Engineer: The target is the ATP synthase delta subunit from Nostoc sp.: MTSKVANTEVAQPYAQALLSIAKSKSLTEEFGTDARTLLNLLTENQQLRNFIDNPFIAAENKKALIKQILSEASPYLRNFLLLLVDKRRIFFLPEILQQYLALLRQLNQTVLAEVTSAVALTEDQQQAVTEKVLALTKARQVELATKVDSDLIGGVIIKVGSQVIDSSIRGQLRRLSLRLSNS

The starting minibinder is: GVVRVEESEDGYVRKYYDANGRLIATVRDEDAFKAYRRKRIRAKLRAFARQLAESGDSPEVLRQLEEIIASLQ

Co-folded model of the target and the binder:
Amino acid sequence: MTSKVANTEVAQPYAQALLSIAKSKSLTEEFGTDARTLLNLLTENQQLRNFIDNPFIAAENKKALIKQILSEASPYLRNFLLLLVDKRRIFFLPEILQQYLALLRQLNQTVLAEVTSAVALTEDQQQAVTEKVLALTKARQVELATKVDSDLIGGVIIKVGSQVIDSSIRGQLRRLSLRLSNS
Amino acid sequence: GVVRVEESEDGYVRKYYDANGRLIATVRDEDAFKAYRRKRIRAKLRAFARQLAESGDSPEVLRQLEEIIASLQ
Repeated sequence: MTSKVANTEVAQPYAQALLSIAKSKSLTEEFGTDARTLLNLLTENQQLRNFIDNPFIAAENKKALIKQILSEASPYLRNFLLLLVDKRRIFFLPEILQQYLALLRQLNQTVLAEVTSAVALTEDQQQAVTEKVLALTKARQVELATKVDSDLIGGVIIKVGSQVIDSSIRGQLRRLSLRLSNS
Repeated sequence: GVVRVEESEDGYVRKYYDANGRLIATVRDEDAFKAYRRKRIRAKLRAFARQLAESGDSPEVLRQLEEIIASLQ
């Protein structure tokens, strides 16, 4: 049984090695794009994660799948993942990728803001969110990861680290409901 | 504030620069990014599944691969 803290500690040297390779080859942003793609796939596709983590599936079959997924990626990134399979460390891949992206953001003095909105943000709204996050964090620049969730009814939710700014209509209705229940 | 905007060829990344040419924001449309990458990867995995089916070498792997492909819709 592996805890989140243990996964983080095991993943750290691999994420640092991946960044070192990316820096030596001037591929840090390319690796970042590929890391985000892989992380999104692994997070949202349980069947893919089960396949990768299954000890009864031969390493050759896991490598064949990885080669297909990364067929357009740098051979350095592809070979790094193949090595993780051979070392039986592929289970830690999601945490390794998360830490790589965090290290890349540190290198670039960038803060990640995850933005959920009821409808797609306009350019003016993206700028307004950027200014708010810069003011809150004092970062050099902001990475906005945007997605649409019509269940918000209206407004936005902005998550930066552990801070959440919920200005959605759904959130306002929830807060009003809580106040009414304290009668 | 922002005086210049660059957009990726795929349209899912947009970069905002200030008057001094400094990059101040990178905006990634997660929904568009996922849709684009999911479609491309699904196509590659279908080709791989066809190769496995024609060879007959790994029927259990083929079955699991088809489950992965179905989940990428």

How does it sit?

Analyst: Its third strand pairs with the target's strand from V142 to T146. Its first helix runs past target T37, L41, E44 and E72, and its second covers L48 and F51. All structures and outcomes here come from a prediction model, and real binding may differ.

Engineer: What happens with R to Q at position 22, E to W at position 30 and R to D at position 40?

Analyst: The modelled interface holds steady. Binder Q22 lets go of target R140, while W30 keeps the backbone hydrogen bond to target T146 and leans on K147. Binder D40 turns a salt bridge with target E72 into a like-charge pairing. The start remains the working design.

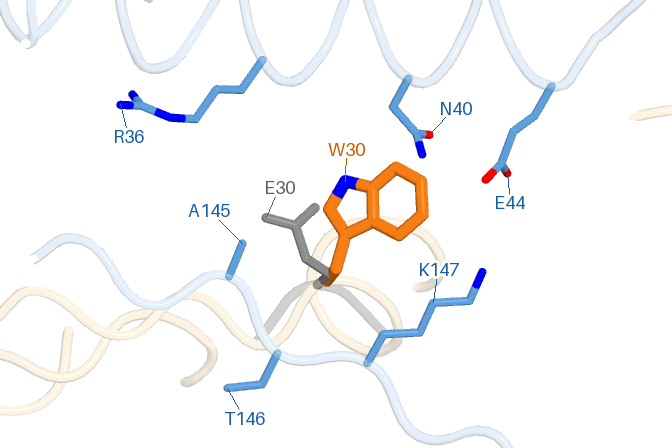
E to W at position 30 near target A145, T146 and K147, with the old side chain gray, the new one orange and target residues blue. Dashes in these pictures mark polar contacts in a single prediction; the text counts only contacts that most of the models share.

Engineer: And A to E at position 19, I to R at position 24 and K to I at position 44?

Analyst: Again, little changes. Binder position 19 stays off the target, and R24 keeps the backbone pairing with target V142. Binder I44 trades polar links to target S71 and E72 for contact with Q68.

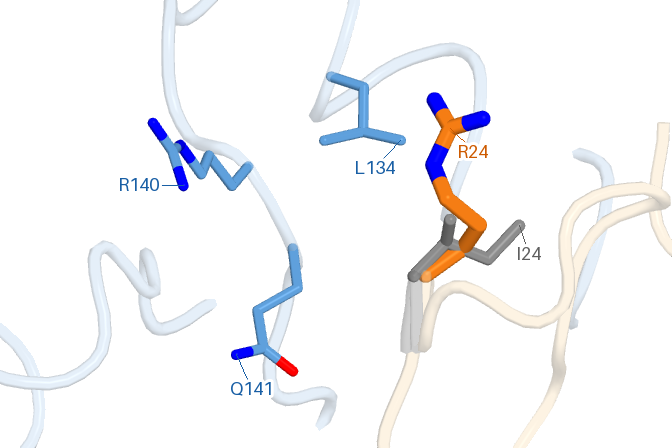
I to R at position 24, with target L134, R140 and Q141.

Engineer: What about A to N at position 25, F to Y at position 33 and S to H at position 58?

Analyst: The modelled interface is no better or worse. Binder N25 and Y33 hydrogen-bond to target T130 and T37 respectively, but Y33 leaves target R36, and binder Y16 switches from target Q126 to E123. Binder position 58 still only grazes the target.

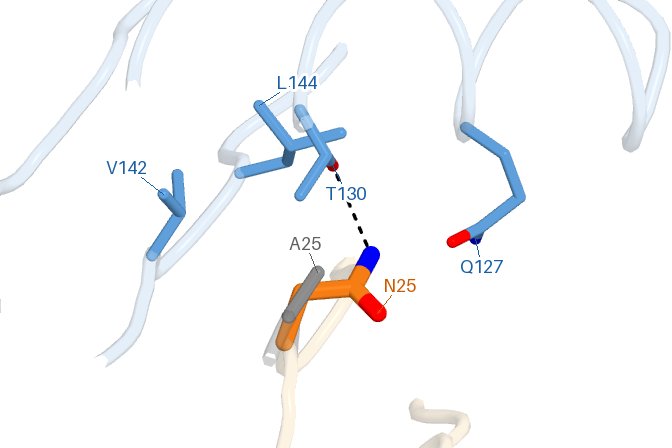
A to N at position 25, with target T130, V142 and L144.

Engineer: How do T to R at position 26, A to R at position 47 and E to Q at position 67 fare?

Analyst: The modelled interface improves, and this variant becomes the working design. Binder R26 keeps the strand pairing with target V142 and L144 and adds a salt bridge to E29. That is the likeliest cause, since binder R47 has no steady contact and Q67 only brushes target Q47, but the substitutions are not separated.

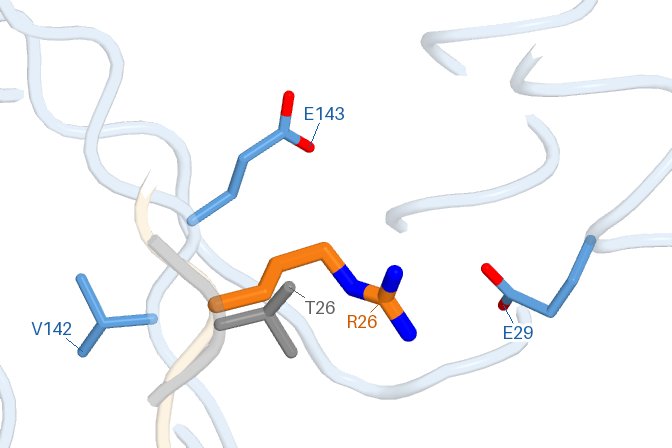
T to R at position 26, with target E29, V142 and E143.

Engineer: Now F to L at position 33, R to Q at position 37 and Q to M at position 64?

Analyst: This improves the modelled interface, and all three carry forward into the working design. Binder M64 reaches target I57 as well as F51, a nonpolar patch that plausibly suits methionine. Binder Q37 still meets target T37, while L33 gives up T33 and R36. No single substitution can take the credit.

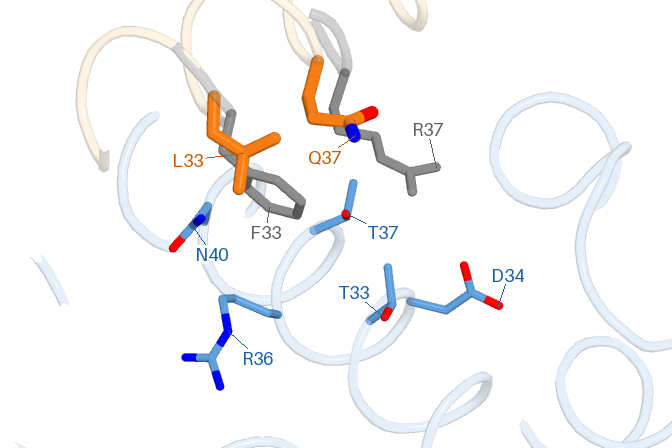
R to Q at position 37 and F to L at position 33, with target T33, R36 and T37.

Engineer: What of Y to F at position 16, I to R at position 24 and L to E at position 33?

Analyst: The modelled interface stays level. Without its hydroxyl, binder F16 loses the hydrogen bond to target Q126. Binder R24 bonds to the backbone of target R140, and E33 forms a salt bridge with target R36, for no net benefit.

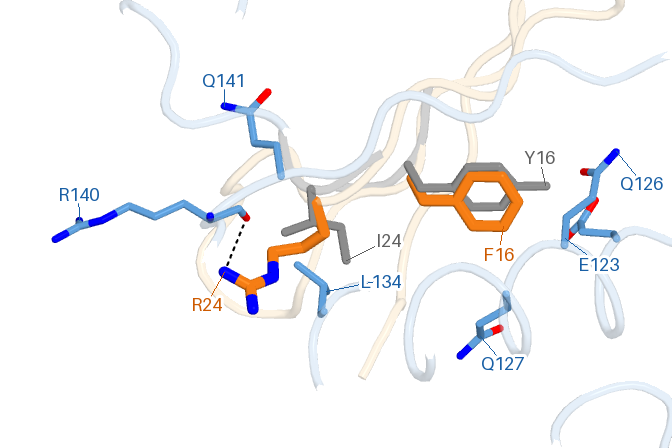
I to R at position 24 and Y to F at position 16, with target Q126, Q127 and R140.

Engineer: Take I to H at position 24, R to P at position 28 and R to Y at position 38.

Analyst: The modelled interface deteriorates. Proline has neither a charge nor a backbone NH, and binder P28 loses the salt bridge to target E143 and the pairing with L144 and T146. Binder R26 also loses target E29. Binder Y38 swaps a salt bridge to target E44 for a hydrogen bond, and H24 touches target L134. The frayed strand may contribute.

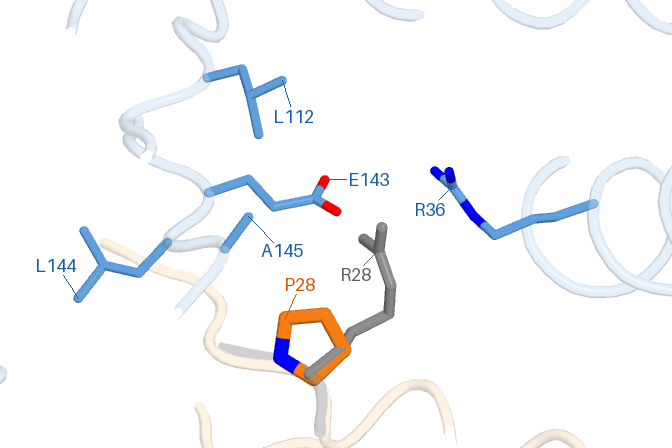
R to P at position 28, with target E143, L144 and A145.

Engineer: And R to F at position 38, F to H at position 48 and V to F at position 61?

Analyst: There is no real change. Binder F38 replaces the salt bridge with packing against target N40, L41 and E44. Target A64 loses binder position 48 but gains F61, so the changes may offset each other.

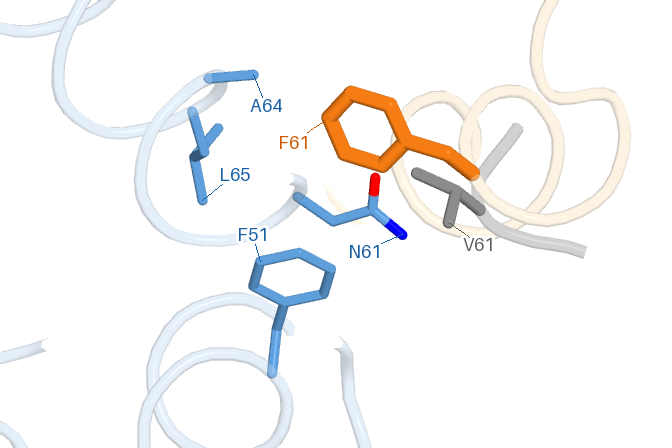
V to F at position 61, with target F51, N61 and A64.

Engineer: What follows from I to E at position 24, K to N at position 34 and K to Q at position 44?

Analyst: The modelled interface deteriorates sharply. Binder N34 and Q44 lose the salt bridges to target E44 and E72, while E24 keeps its backbone pairing but puts an acid against nonpolar target L134. Together, these shifts toward negative charge probably suit the acidic surface poorly.

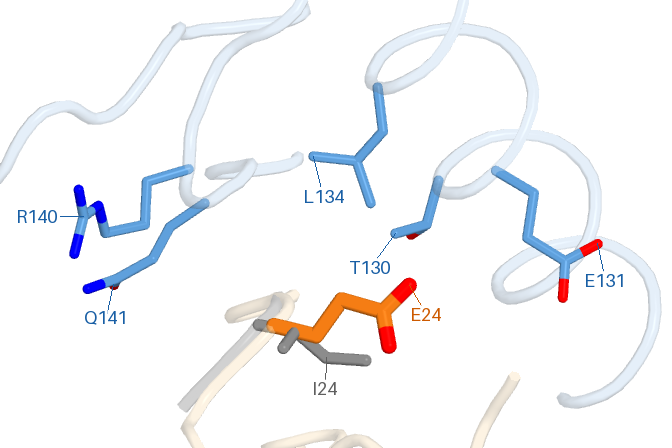
I to E at position 24, with target E131, L134 and R140.

Engineer: How about I to V at position 24, K to R at position 34 and I to V at position 41?

Analyst: These conservative substitutions leave the modelled interface much as it is. Binder V24 still pairs with target V142, and V41 still meets target L41 and I69. Binder R34 preserves the salt bridge to target E44 and adds a hydrogen bond to N40.

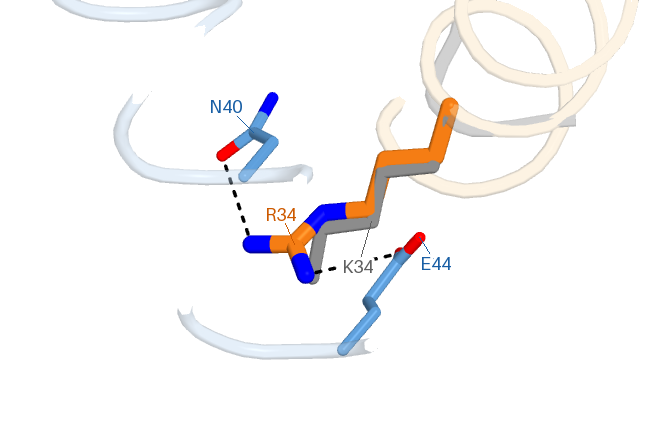
K to R at position 34, with target N40 and E44.

Engineer: Then R to K at position 28, E to D at position 30 and K to E at position 44?

Analyst: A large deterioration follows. Binder K28 stays positive but loses target E143 and T146, and the shorter D30 also loses T146. Binder E44 keeps a hydrogen bond to target S71 but cannot form a salt bridge with E72. Strand and helix contacts both suffer, which may explain the size of the drop.

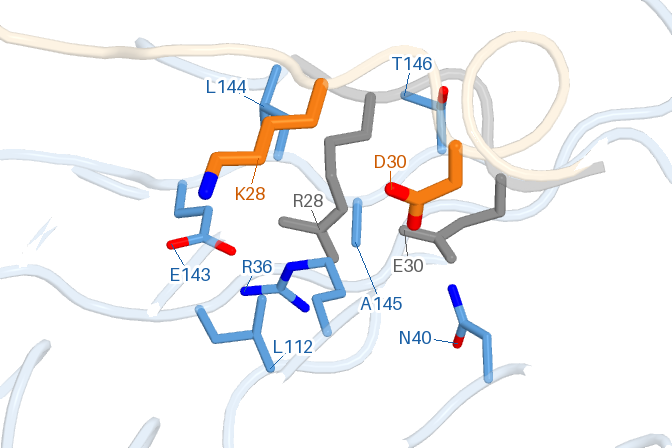
R to K at position 28 and E to D at position 30, with target E143, A145 and T146.

Engineer: What about V to M at position 2, A to T at position 25 and L to Y at position 72?

Analyst: The modelled interface is essentially unchanged. Binder T25 hydrogen-bonds to target T130 and nestles against V142 and L144, and Y72 bonds to the backbone of target L41. In exchange, binder M2 leaves target Q127, and K34 loses its salt bridge.

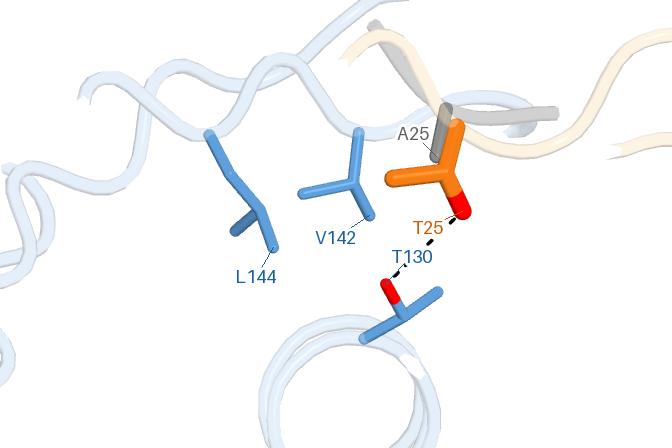
A to T at position 25, with target T130, V142 and L144.

Engineer: And V to K at position 5, A to D at position 25 and E to L at position 30?

Analyst: The modelled interface deteriorates badly, and the binder shifts. Its D25 leaves target T130, L30 loses target A145 and T146, and K5 remains out of contact. Binder position 25 has accepted neutral polar residues, so a charge beside target V142 and L144 may be costly, though L30 could share the blame.

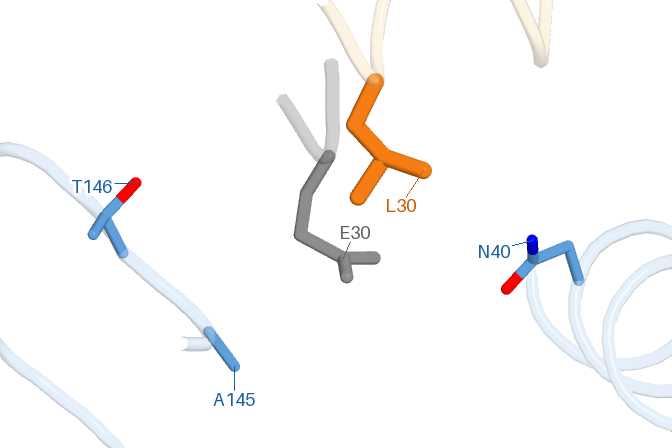
E to L at position 30, with target N40, A145 and T146.

Engineer: What happens with R to P at position 28, L to I at position 45 and I to M at position 68?

Analyst: The modelled interface holds its level. Binder P28 again breaks the end of the strand pairing, but here R26 moves from target E29 to take over E143. Binder I45 keeps target L65, and M68 adds it to Q47, L48 and F51. These contacts may compensate, so the proline is not always harmful.

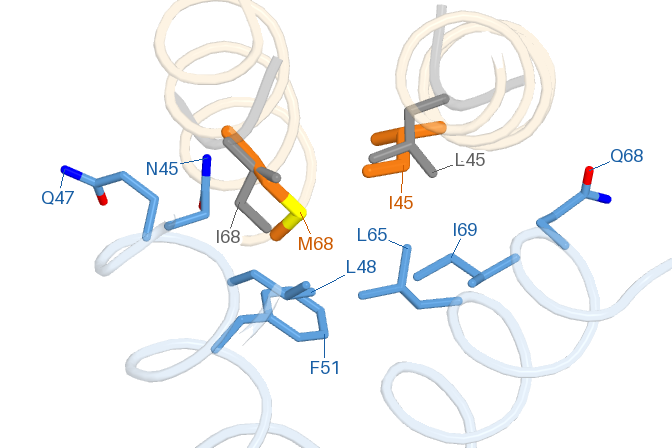
I to M at position 68 and L to I at position 45, with target L48, F51 and L65.

Engineer: Consider Y to N at position 16, K to L at position 44 and I to A at position 68.

Analyst: That variant makes the modelled interface deteriorate. Binder N16 loses target Q126 and Q127, L44 loses target S71 and E72, and the small A68 no longer reaches target F51. The cost may be spread across these separate patches.

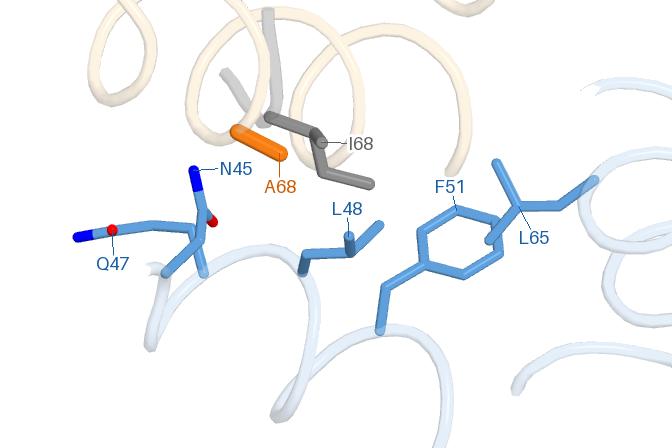
I to A at position 68, with target Q47, L48 and F51.

Engineer: And R to T at position 26, Q to K at position 37 and I to L at position 68?

Analyst: The modelled interface deteriorates here too. Binder T26 keeps the backbone pairing but loses target E29, consistent with arginine helping there. However, K37 also restores a positive charge beside target T37, and L68 trades target F51 for L65, so the cause is not isolated.

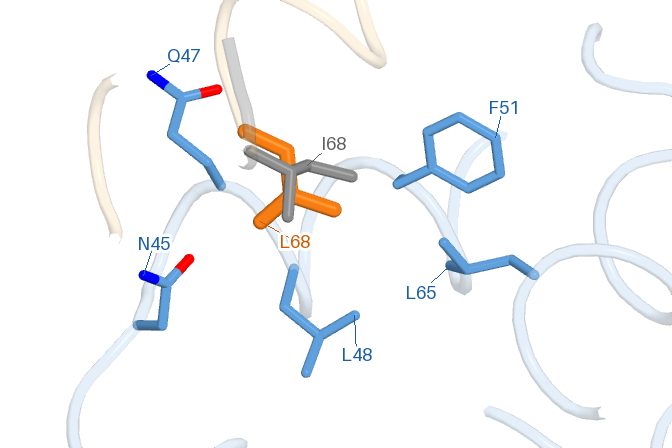
I to L at position 68, with target L48, F51 and L65.

Engineer: What about A to D at position 25, K to L at position 44 and M to F at position 64?

Analyst: The deterioration is severe. The model cannot place the binder reliably, so no new contacts explain it. The replaced residues meet target T130, E72 and F51 respectively, and both binder D25 and L44 have already appeared in poorer variants.

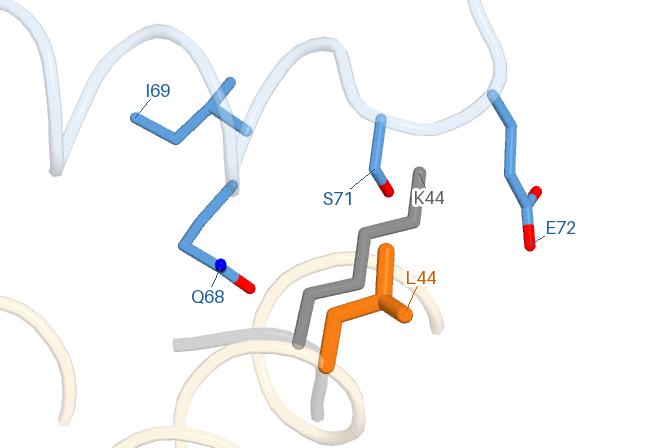
K to L at position 44, with target I69, S71 and E72.

Engineer: And L to I at position 65, Q to H at position 67 and I to V at position 68?

Analyst: The modelled interface stays about the same. Binder V68 loses target F51, but I65 picks it up, perhaps covering the gap. Binder H67 still only skims target Q47.

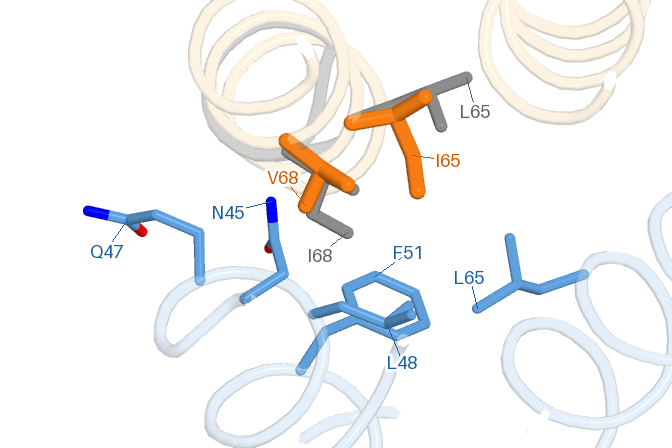
I to V at position 68 and L to I at position 65, with target Q47, L48 and F51.

Engineer: Which design comes out best?

Analyst: The working design, with R26, L33, Q37, R47, M64 and Q67. Its modelled interface is confidently placed and far better than the start's. Its sequence is: GVVRVEESEDGYVRKYYDANGRLIARVRDEDALKAYQRKRIRAKLRRFARQLAESGDSPEVLRMLEQIIASLQ

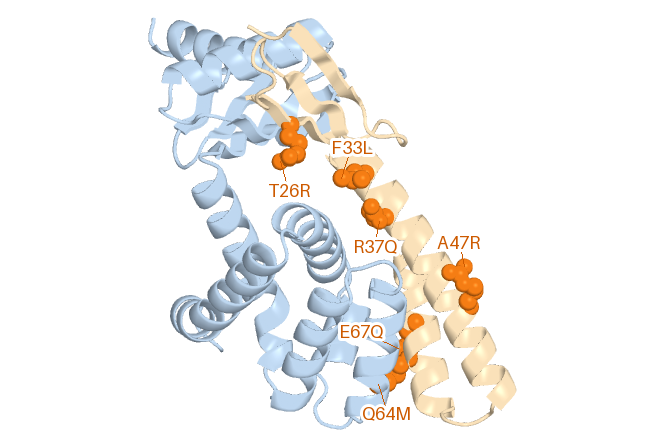
The whole final complex, with the target pale blue, the binder pale orange and side chains that differ from the start as orange spheres.

Engineer: So what does this target want from a binder?

Analyst: The predictions favor backbone pairing between binder positions 24 to 30 and target V142 to T146, with arginines at 26 and 28 reaching target E29 and E143, and a small or neutral polar residue at 25. They favor positive residues at binder 34 and 44, facing target E44 and E72, although isoleucine at 44 is tolerated in one variant. Nonpolar side chains at binder 41, 45, 61, 64 and 68 suit the surface around target L41, L48, F51 and L65, and an aromatic at binder 16 suits target Q127.

The combinations to avoid put acids at binder 24, 25 or 44, remove several salt bridges together, or give up the strand's end or target F51 without compensation. Since every variant changes several residues, each preference remains an inference.